How does an antibody hold a surface where exposed hydrophobic side chains lie among polar and acidic ones? That is the problem posed by NapD, the periplasmic nitrate reductase chaperone of Zhouia amylolytica. All structures and binding effects here are computed, not measured.

Target: MPIISYLAHPYKGKKDNLVQEILRVKGCEVIPAQNEELLIVVTETSSKQEEEILKAKLDAIPSMKLLTMVSGFETPID

Starting antibody Fv: VH: EVQLLESGPGLVKPSQTLSLTCTVSGGSVSSNTVLWSWIRQHPGKGLEWIGYIFSNVLTDYNPSLKSRVAMSVDTSKNQFSLTLSSVTAADTAVYYCARITISIRTSAIWGQGTLVTVSS VL: DIQMTQSPSSLSASVGDRVTIACRASQSVYNYLNWYQQKPGKAPKLLIYAASNLGSGVPSRFSGSGSGTDFTLTISSVRPEDFATYFCQQIGYYGNTFGQGTKVDIK

This is the structural model for those sequences.
Amino acid sequence: MPIISYLAHPYKGKKDNLVQEILRVKGCEVIPAQNEELLIVVTETSSKQEEEILKAKLDAIPSMKLLTMVSGFETPID
Amino acid sequence: EVQLLESGPGLVKPSQTLSLTCTVSGGSVSSNTVLWSWIRQHPGKGLEWIGYIFSNVLTDYNPSLKSRVAMSVDTSKNQFSLTLSSVTAADTAVYYCARITISIRTSAIWGQGTLVTVSS
Amino acid sequence: DIQMTQSPSSLSASVGDRVTIACRASQSVYNYLNWYQQKPGKAPKLLIYAASNLGSGVPSRFSGSGSGTDFTLTISSVRPEDFATYFCQQIGYYGNTFGQGTKVDIK
């Protein structure tokens, strides 16, 4: 079952609107950042196909400026 | 099983910087569905959220502490860390690290906690 | 900023009693409300997440209800091991804040 994490970037002044729209979408958890104009979005679906449909639904939200996938990371090496 | 353990000095002098590290075992600090969190509990009082790191892309801090707090992740040591600058006696507390999973089956795993005393 | 207010601050109950603890948010947090149990000298343990879902391994005598601003933790029949302090927590919607705690003494 796919679990995918995103950063959702609202248009200026639309953060609360975007939160409300995402809350209406089944299969999403949303956590607004307190210090930045962005949201953490985690999706959980039963298949890759359902995940693609859900992502397309999120991308279509008018207040959504950018939805970027978050993958694992490495700390910069020095 | 994922386990978390706080480490750092138990005694810090006023005006200095408090530094704590959380070592994660049985799981990866590189997870992209986890809020790697710090919470503290003042003596005889309730819990106060300090902040979290989400992946290596977002830090989010309690507004009352934001000016003094920094957090970081070290994937090579599987650790995440907290610094709190300019400490006073009001910063005396038990400090917990926690792994808060974001999903429809939310889970929370806390370290055992470490007492930090700020004293002259 | 959201304040989470619990009531009562403390209570005493006999084994078998029904105990309810209230948590009120200063503005709507939808269902982004967790409950924790903390025993003396121990880290908090997650009991309830998303207002009403039982955490892993949590006995069914615990339940959560409510949404928006008013939430309740219920222990249907208190047992001796339920002596603890209980905290509500708003997580994720408007940051992260805890209620001040409710101490439950078992007699």
């Amino acid at each position: 079952m796919p679990i995918i994490s995103y950063l959702a970037h609202p248009y200026k002044g639309k953060k609360d609107n975007l939160v409300q729209e995402i809350l209406r979408v089944k299969g999403c958890e949303v956590i607004p950042a307190q210090n930045e104009e962005l949201l953490i979005v985690v999706t959980e679906t039963s298949s890759k196909q359902e995940e693609e449909i859900l992502k397309a639904k999120l991308d279509a939200i008018p207040s959504m400026k950018l939805l970027t996938m978050v993958s694992g990371f490495e700390t910069p090496i020095d | 099983e994922v386990q978390l353990l706080e480490s750092g000095p138990g005694l810090v002098k006023p005006s200095q910087t408090l530094s704590l590290t959380c070592t994660v075992s049985g799981g990866s600090v590189s997870s992209n569905t986890v809020l790697w969190s710090w919470i503290r509990q003042h003596p005889g009082k309730g819990l106060e959220w300090i902040g979290y790191i989400f992946s290596n892309v977002l830090t989010d801090y309690n507004p009352s502490l934001k000016s003094r707090v920094a957090m970081s992740v070290d994937t090579s040591k599987n650790q995440f860390s907290l610094t709190l600058s300019s400490v006073t006696a009001a910063d005396t507390a038990v400090y917990y690290c926690a792994r808060i999973t974001i999903s429809i089956r939310t889970s929370a795993i806390w370290g055992q906690g470490t007492l930090v005393t700020v004293s002259s | 900023d959201i304040q989470m207010t619990q009531s009562p601050s403390s209570l005493s109950a006999s084994v078998g009693d029904r105990v309810t603890i209230a948590c009120r948010a200063s503005q709507s947090v939808y269902n982004y409300l967790n409950w924790y149990q903390q025993k003396p000298g121990k880290a908090p343990k997650l009991l309830i997440y998303a207002a009403s879902n039982l955490g892993s391994g949590v006995p069914s005598r615990f339940s959560g209800s409510g949404s928006g601003t008013d939430f309740t933790l219920t222990i249907s029949s208190v047992r001796p091991e339920d002596f603890a302090t209980y905290f509500c927590q708003q997580i994720g919607y408007y940051g992260n804040t805890f209620g001040q705690g409710t101490k439950v003494d078992i007699k």

Binder residues are marked HC (heavy chain) or LC (light chain); unmarked residues are the target's. Numbering is sequential along each chain. Each round is compared with the reference, the best design so far.

Round 1. Do HC Ile104 to Leu and LC Tyr93 to Leu leave binding unchanged?

Result: No, predicted binding goes up, and this design becomes the reference. In CDR-H3, HC Ile104 touched only the target's Glu44. Leucine also reaches Gly27 and Glu29, and its backbone hydrogen-bonds to Glu44. In CDR-L3, LC Leu93 keeps Pro32 but gives up Val19. The differently branched HC side chain may fit better, though either substitution could be responsible.

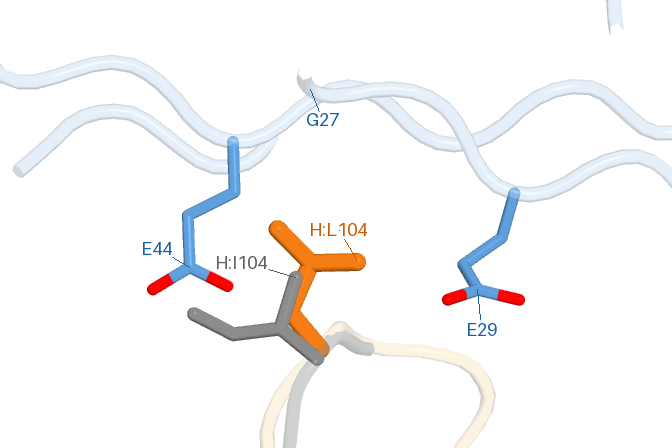
HC Ile104 to Leu beside Gly27, Glu29 and Glu44, with the old side chain gray, the new one orange and target residues blue. Here and below, any dashes link polar atoms that lie close in one sampled model; the text counts only contacts that most of the models share.

Round 2. Good or bad for binding: HC Thr33 to Ile with HC Leu35 to Tyr?

Result: Very bad, by prediction. Both CDR-H1 positions had only grazed the target. HC Ile33 now packs against Ile3, Ser5, Val42 and Phe73, and HC Tyr35 against Ile31 and Ile40. However, HC Asn32 loses its backbone hydrogen bond to Ser5, and HC Phe54 loses Leu7 and Val70. The added bulk probably displaces these neighbours.

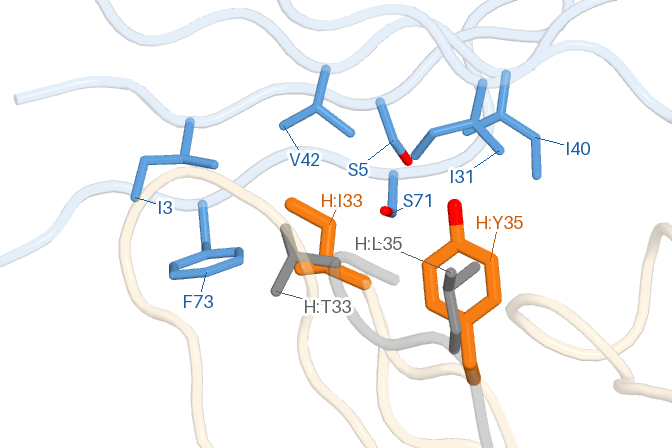
HC Thr33 to Ile and HC Leu35 to Tyr near Ile3, Ser5, Ile31, Ile40, Val42 and Phe73.

Round 3. True or false: with HC Leu104 to Glu and LC Leu93 to Asn, the binder no longer binds as well as the reference.

Result: True, it is predicted to bind less well. HC Glu104 loses the leucine's contacts and brings a negative charge close to Glu44, where repulsion is likely. LC Asn93 keeps Pro32 and adds a hydrogen bond to Asp16, which does not rescue the pair.

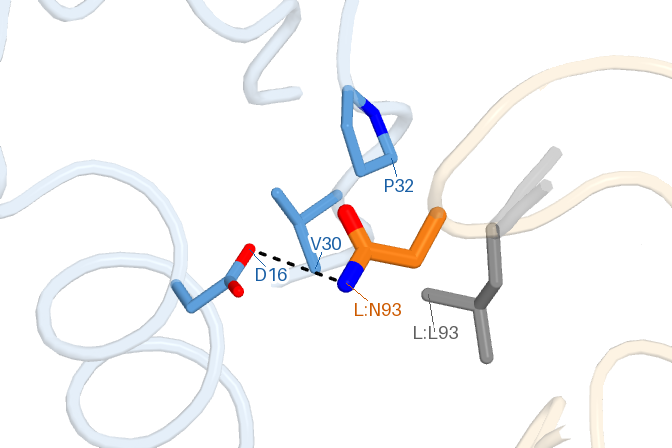
LC Leu93 to Asn beside Asp16, Val30 and Pro32.

Round 4. Categorise HC Asp60 to Met with LC Tyr94 to Phe: affinity-enhancing, affinity-reducing or affinity-neutral?

Result: Strongly affinity-reducing in the model. HC Asp60, in CDR-H2, hydrogen-bonded to the backbone of Gln34 and Asn35 in a target loop. Methionine rests against Gln34 and Glu36 without replacing those bonds, and the pose shifts. LC residue 94 only brushes Gln34 in either form, so the lost bonds are the likelier cause.

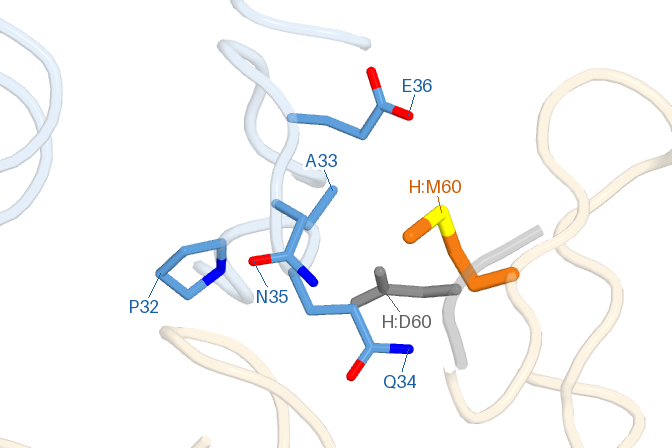
HC Asp60 to Met beside the target segment from Pro32 to Glu36.

Round 5. Is binding unchanged by HC Phe54 to Ile with LC Tyr94 to Arg?

Result: No, predicted binding drops sharply. The complex cannot be placed reliably, so the new contacts are unknown. HC Phe54, in CDR-H2, covered Ser5, Leu7, Ile40 and Val70, a mostly hydrophobic patch that isoleucine may be too short to span. The new charge at LC position 94 could also contribute.

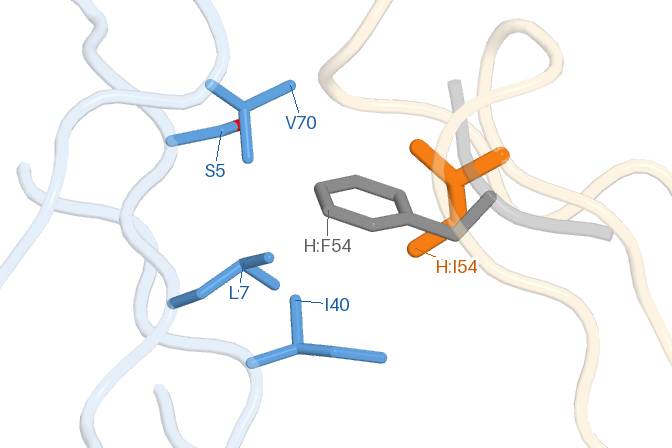
HC Phe54 to Ile with Ser5, Leu7, Ile40 and Val70.

Round 6. Are HC Leu58 to Asn and HC Arg99 to Asn good or bad for binding?

Result: Bad, the model predicts. HC Leu58, in CDR-H2, lay against Ala33, Glu36, Leu38 and Ile40, whereas asparagine just skims Glu36 and Leu38. A polar amide probably suits this greasy spot poorly. HC residue 99, in CDR-H3, has no stable contact in either form, but nearby HC Leu104 loses Glu44.

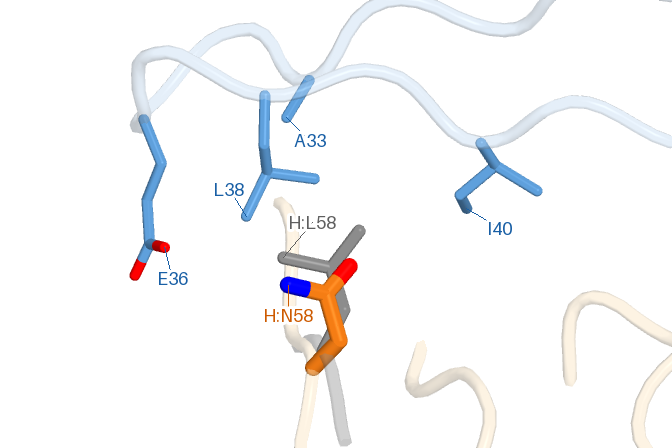
HC Leu58 to Asn beside Ala33, Glu36, Leu38 and Ile40.

Round 7. True or false: HC Leu104 to Ile with HC Arg105 to Asp weakens binding.

Result: True, predicted binding is weaker. Restoring isoleucine gives up Gly27, Glu29 and the hydrogen bond to Glu44. HC Arg105 lay at the fringe of Glu44, while aspartate makes no lasting contact. Both the reduced packing and the charge reversal near an acidic patch are plausible costs.

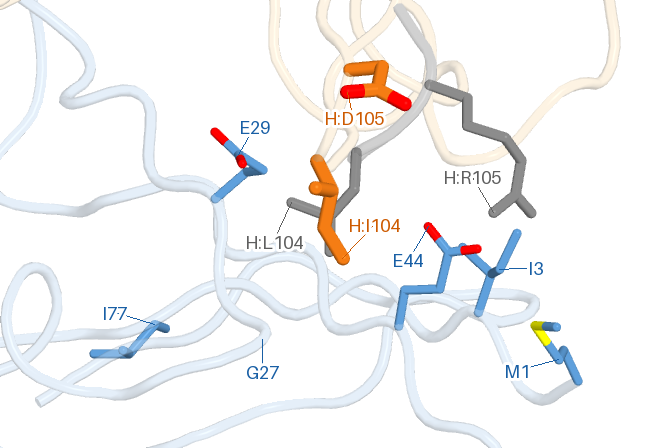
HC Leu104 to Ile and HC Arg105 to Asp near Gly27, Glu29 and Glu44.

Round 8. Do HC Val29 to Ile and HC Ser103 to Arg enhance affinity, reduce it or have no effect?

Result: They enhance predicted affinity, and both enter the reference. HC Ser103, in CDR-H3, hardly reached Glu29 and Glu44; the longer arginine packs against Ile3 and brings positive charge to an acidic region. HC residue 29, in CDR-H1, stays off the target, though nearby HC Asn32 gains packing with Ser5. HC Leu104 loses Glu44, so that contact appears dispensable.

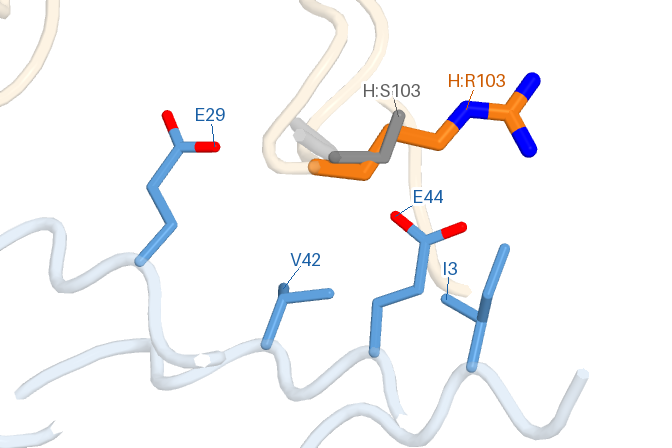
HC Ser103 to Arg among Ile3, Glu29, Val42 and Glu44.

Round 9. Do HC Ser30 to Thr and HC Arg103 to Ser leave binding unchanged?

Result: Yes, predicted binding is about the same, and the reference stays. HC Thr30 touches Phe73 as serine did. HC Ser103 gives up Ile3, while HC Leu104 regains Glu44. These contacts may trade off, so arginine cannot be credited with the previous gain on its own.

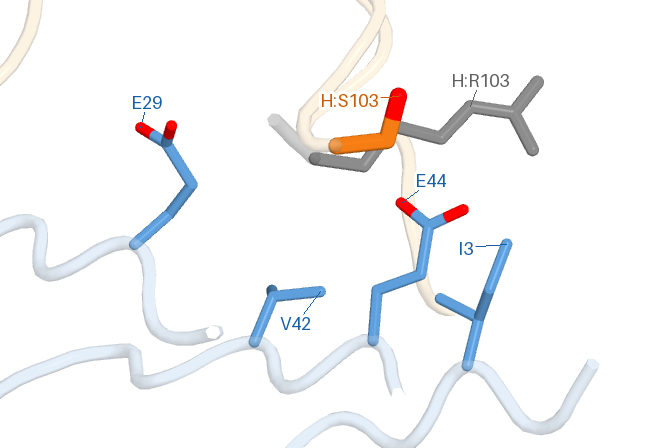
HC Arg103 to Ser among Ile3, Glu29, Val42 and Glu44.

Round 10. Good or bad for binding: HC Asn32 to Ser with HC Asp60 to Ser?

Result: Very bad, as modelled. HC Ser32 keeps its backbone bond to Ser5 but loses the hydrogen bond to Val70's backbone. HC Ser60 bonds to Gln34 but not Asn35, and HC Tyr61 and HC Lys66 lose Asn35 too. Serine seems too short to maintain these networks.

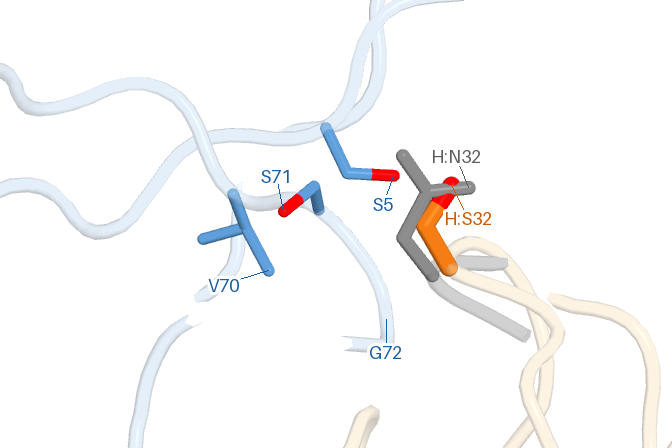
HC Asn32 to Ser beside Ser5, Val70, Ser71 and Gly72.

Round 11. True or false: with HC Leu35 to Val and LC Leu93 to Asn, binding falls below the reference.

Result: True, and the predicted fall is large. Valine loses HC Leu35's light touch on Ile31 and Ile40. LC Leu93, which by now packs against Leu23 and Pro32, gives way to an amide touching Val19 and Pro32. Polarity may be costly on that hydrophobic surface, but these modest contact changes do not explain the size of the fall.

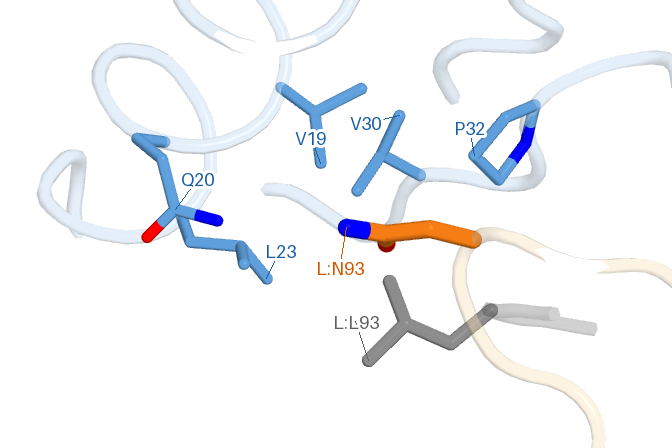
LC Leu93 to Asn near Val19, Leu23 and Pro32.

Round 12. How would you categorise the effect on affinity of HC Leu35 to Val with HC Phe54 to Met?

Result: Affinity-reducing, by prediction. HC Met54 keeps Ile40 and Val70 but loses Leu7, and HC Val35 only grazes Ile40. Both remain hydrophobic, so the loss may reflect poorer coverage by slimmer side chains.

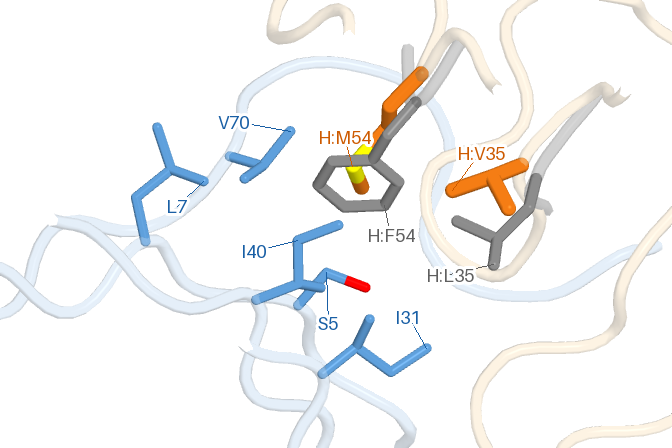
HC Phe54 to Met and HC Leu35 to Val near Leu7, Ile31, Ile40 and Val70.

Round 13. Does binding stay the same with HC Arg103 to Tyr and LC Leu93 to Phe?

Result: No, computed binding goes down. HC Tyr103 still touches Ile3 but carries no positive charge. LC Phe93 keeps Leu23 and trades Pro32 for Val19. A ring may fit less well than leucine here, which would agree with round 1, although neither round isolates it.

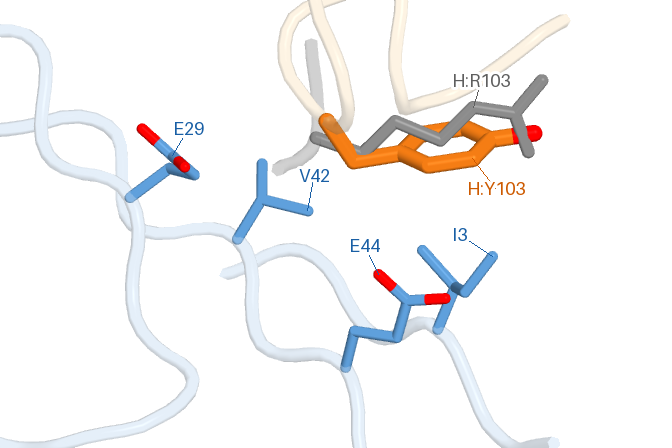
HC Arg103 to Tyr among Ile3, Glu29, Val42 and Glu44.

Round 14. Good or bad for binding: HC Ile100 to Thr with HC Thr101 to Asn?

Result: Good, by prediction, and this becomes the reference. Neither CDR-H3 position held the target before, and now HC Asn101 merely brushes Pro76, Ile77 and Asp78. The gain appears indirect: HC Ser30 and HC Ser31 form hydrogen bonds to Phe73's backbone, and HC Ser31 also bonds to Thr75. The more polar loop may let the target's C-terminal tail settle against the binder, although LC Tyr32 loses Val30.

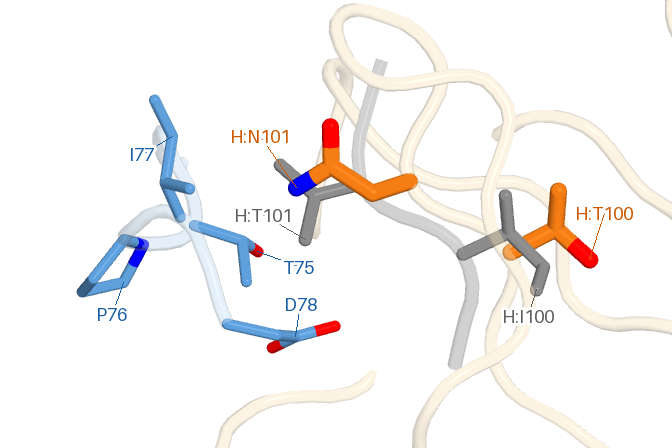
HC Thr101 to Asn and HC Ile100 to Thr beside Thr75, Pro76, Ile77 and Asp78.

Round 15. True or false: HC Arg99 to Ser with HC Arg105 to Gln binds less well than the reference.

Result: True, according to the model. In the current reference, HC Arg99 forms a salt bridge with Asp78, while HC Arg105 forms one with Glu29 and hydrogen-bonds to Val30's backbone. Neither neutral replacement keeps a stable contact. LC Tyr32 picks up bonds to Glu29 and Val30, apparently too little to replace the charge pairing.

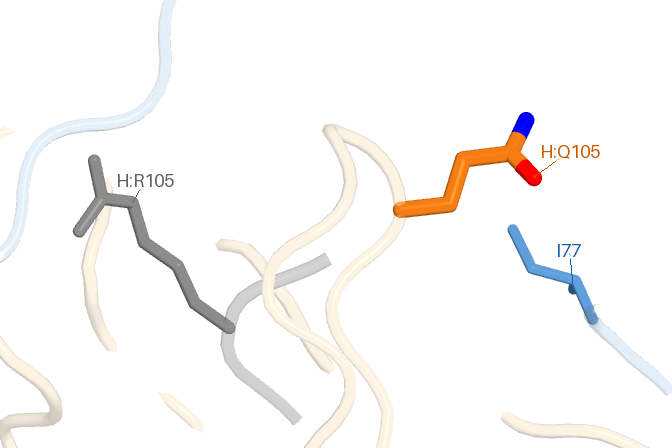
HC Arg105 to Gln near Ile77, with the old binder superimposed on the new pose.

Round 16. Categorise HC Ser31 to Arg with LC Gly92 to Arg: affinity-enhancing, affinity-reducing or affinity-neutral?

Result: Strongly affinity-reducing, as computed. HC Arg31 gains a salt bridge to Asp78 but gives up serine's hydrogen bonds to Phe73 and Thr75, and HC Thr33 and HC Val34 also lose Thr75. LC Arg92, like the glycine, makes only glancing contact. The added bulk probably disturbs the tail's fit.

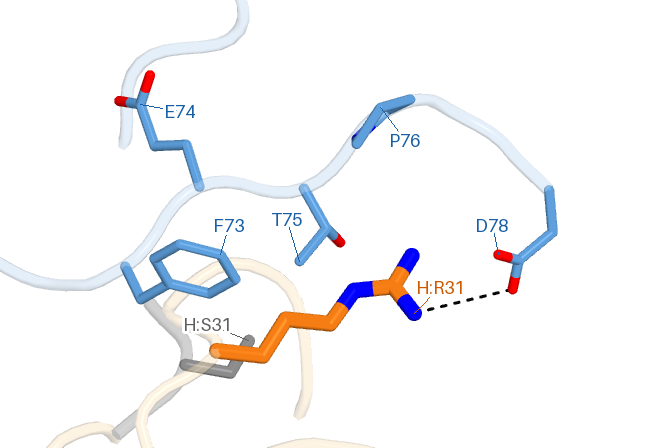
HC Ser31 to Arg beside Phe73, Thr75 and Asp78.

The best design is that of round 14, which is predicted to bind far better than the start and has a confidently modelled interface. It carries HC Ile29, Thr100, Asn101, Arg103 and Leu104, together with LC Leu93.

Final sequence: VH: EVQLLESGPGLVKPSQTLSLTCTVSGGSISSNTVLWSWIRQHPGKGLEWIGYIFSNVLTDYNPSLKSRVAMSVDTSKNQFSLTLSSVTAADTAVYYCARTNIRLRTSAIWGQGTLVTVSS VL: DIQMTQSPSSLSASVGDRVTIACRASQSVYNYLNWYQQKPGKAPKLLIYAASNLGSGVPSRFSGSGSGTDFTLTISSVRPEDFATYFCQQIGLYGNTFGQGTKVDIK

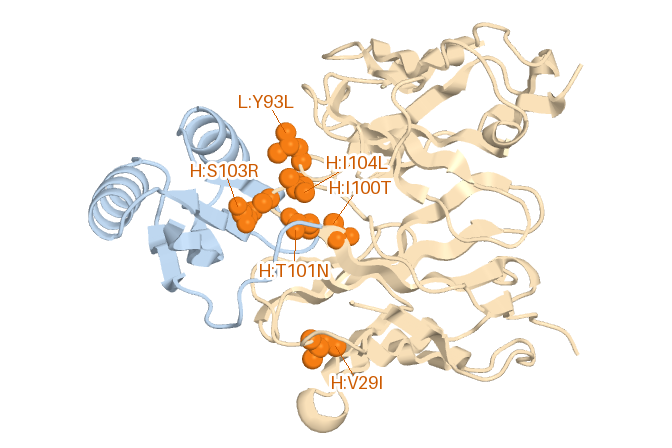
The whole final complex, with the target pale blue, the binder pale orange and side chains that differ from the start as orange spheres.

What does NapD want from a binder? Since substitutions came in pairs, individual preferences remain inferences. The predictions favor hydrophobic cover from HC Phe54 over Leu7, Ile40 and Val70, from HC Leu58 over Ala33, Leu38 and Ile40, and from LC Leu93 over Leu23 and Pro32. They favor polar side chains sized to reach the target's backbone: HC Asn32 for Val70, HC Asp60 for Gln34 and Asn35, and HC Ser31 for Phe73.

In CDR-H3, they favor small polar residues at HC 100 and 101, leucine at HC 104, and arginines facing acids. In the final model, HC Arg99 pairs with Asp78, HC Arg105 with Glu29, and HC Arg103, whose benefit is less certain, with Glu44.

The predictions argue against acidic side chains at HC 104 and 105, extra bulk at HC 31, 33 and 35, and smaller replacements for HC Leu35 or HC Phe54. Avoid buying new packing or a new salt bridge at the cost of established hydrogen bonds to the target's backbone.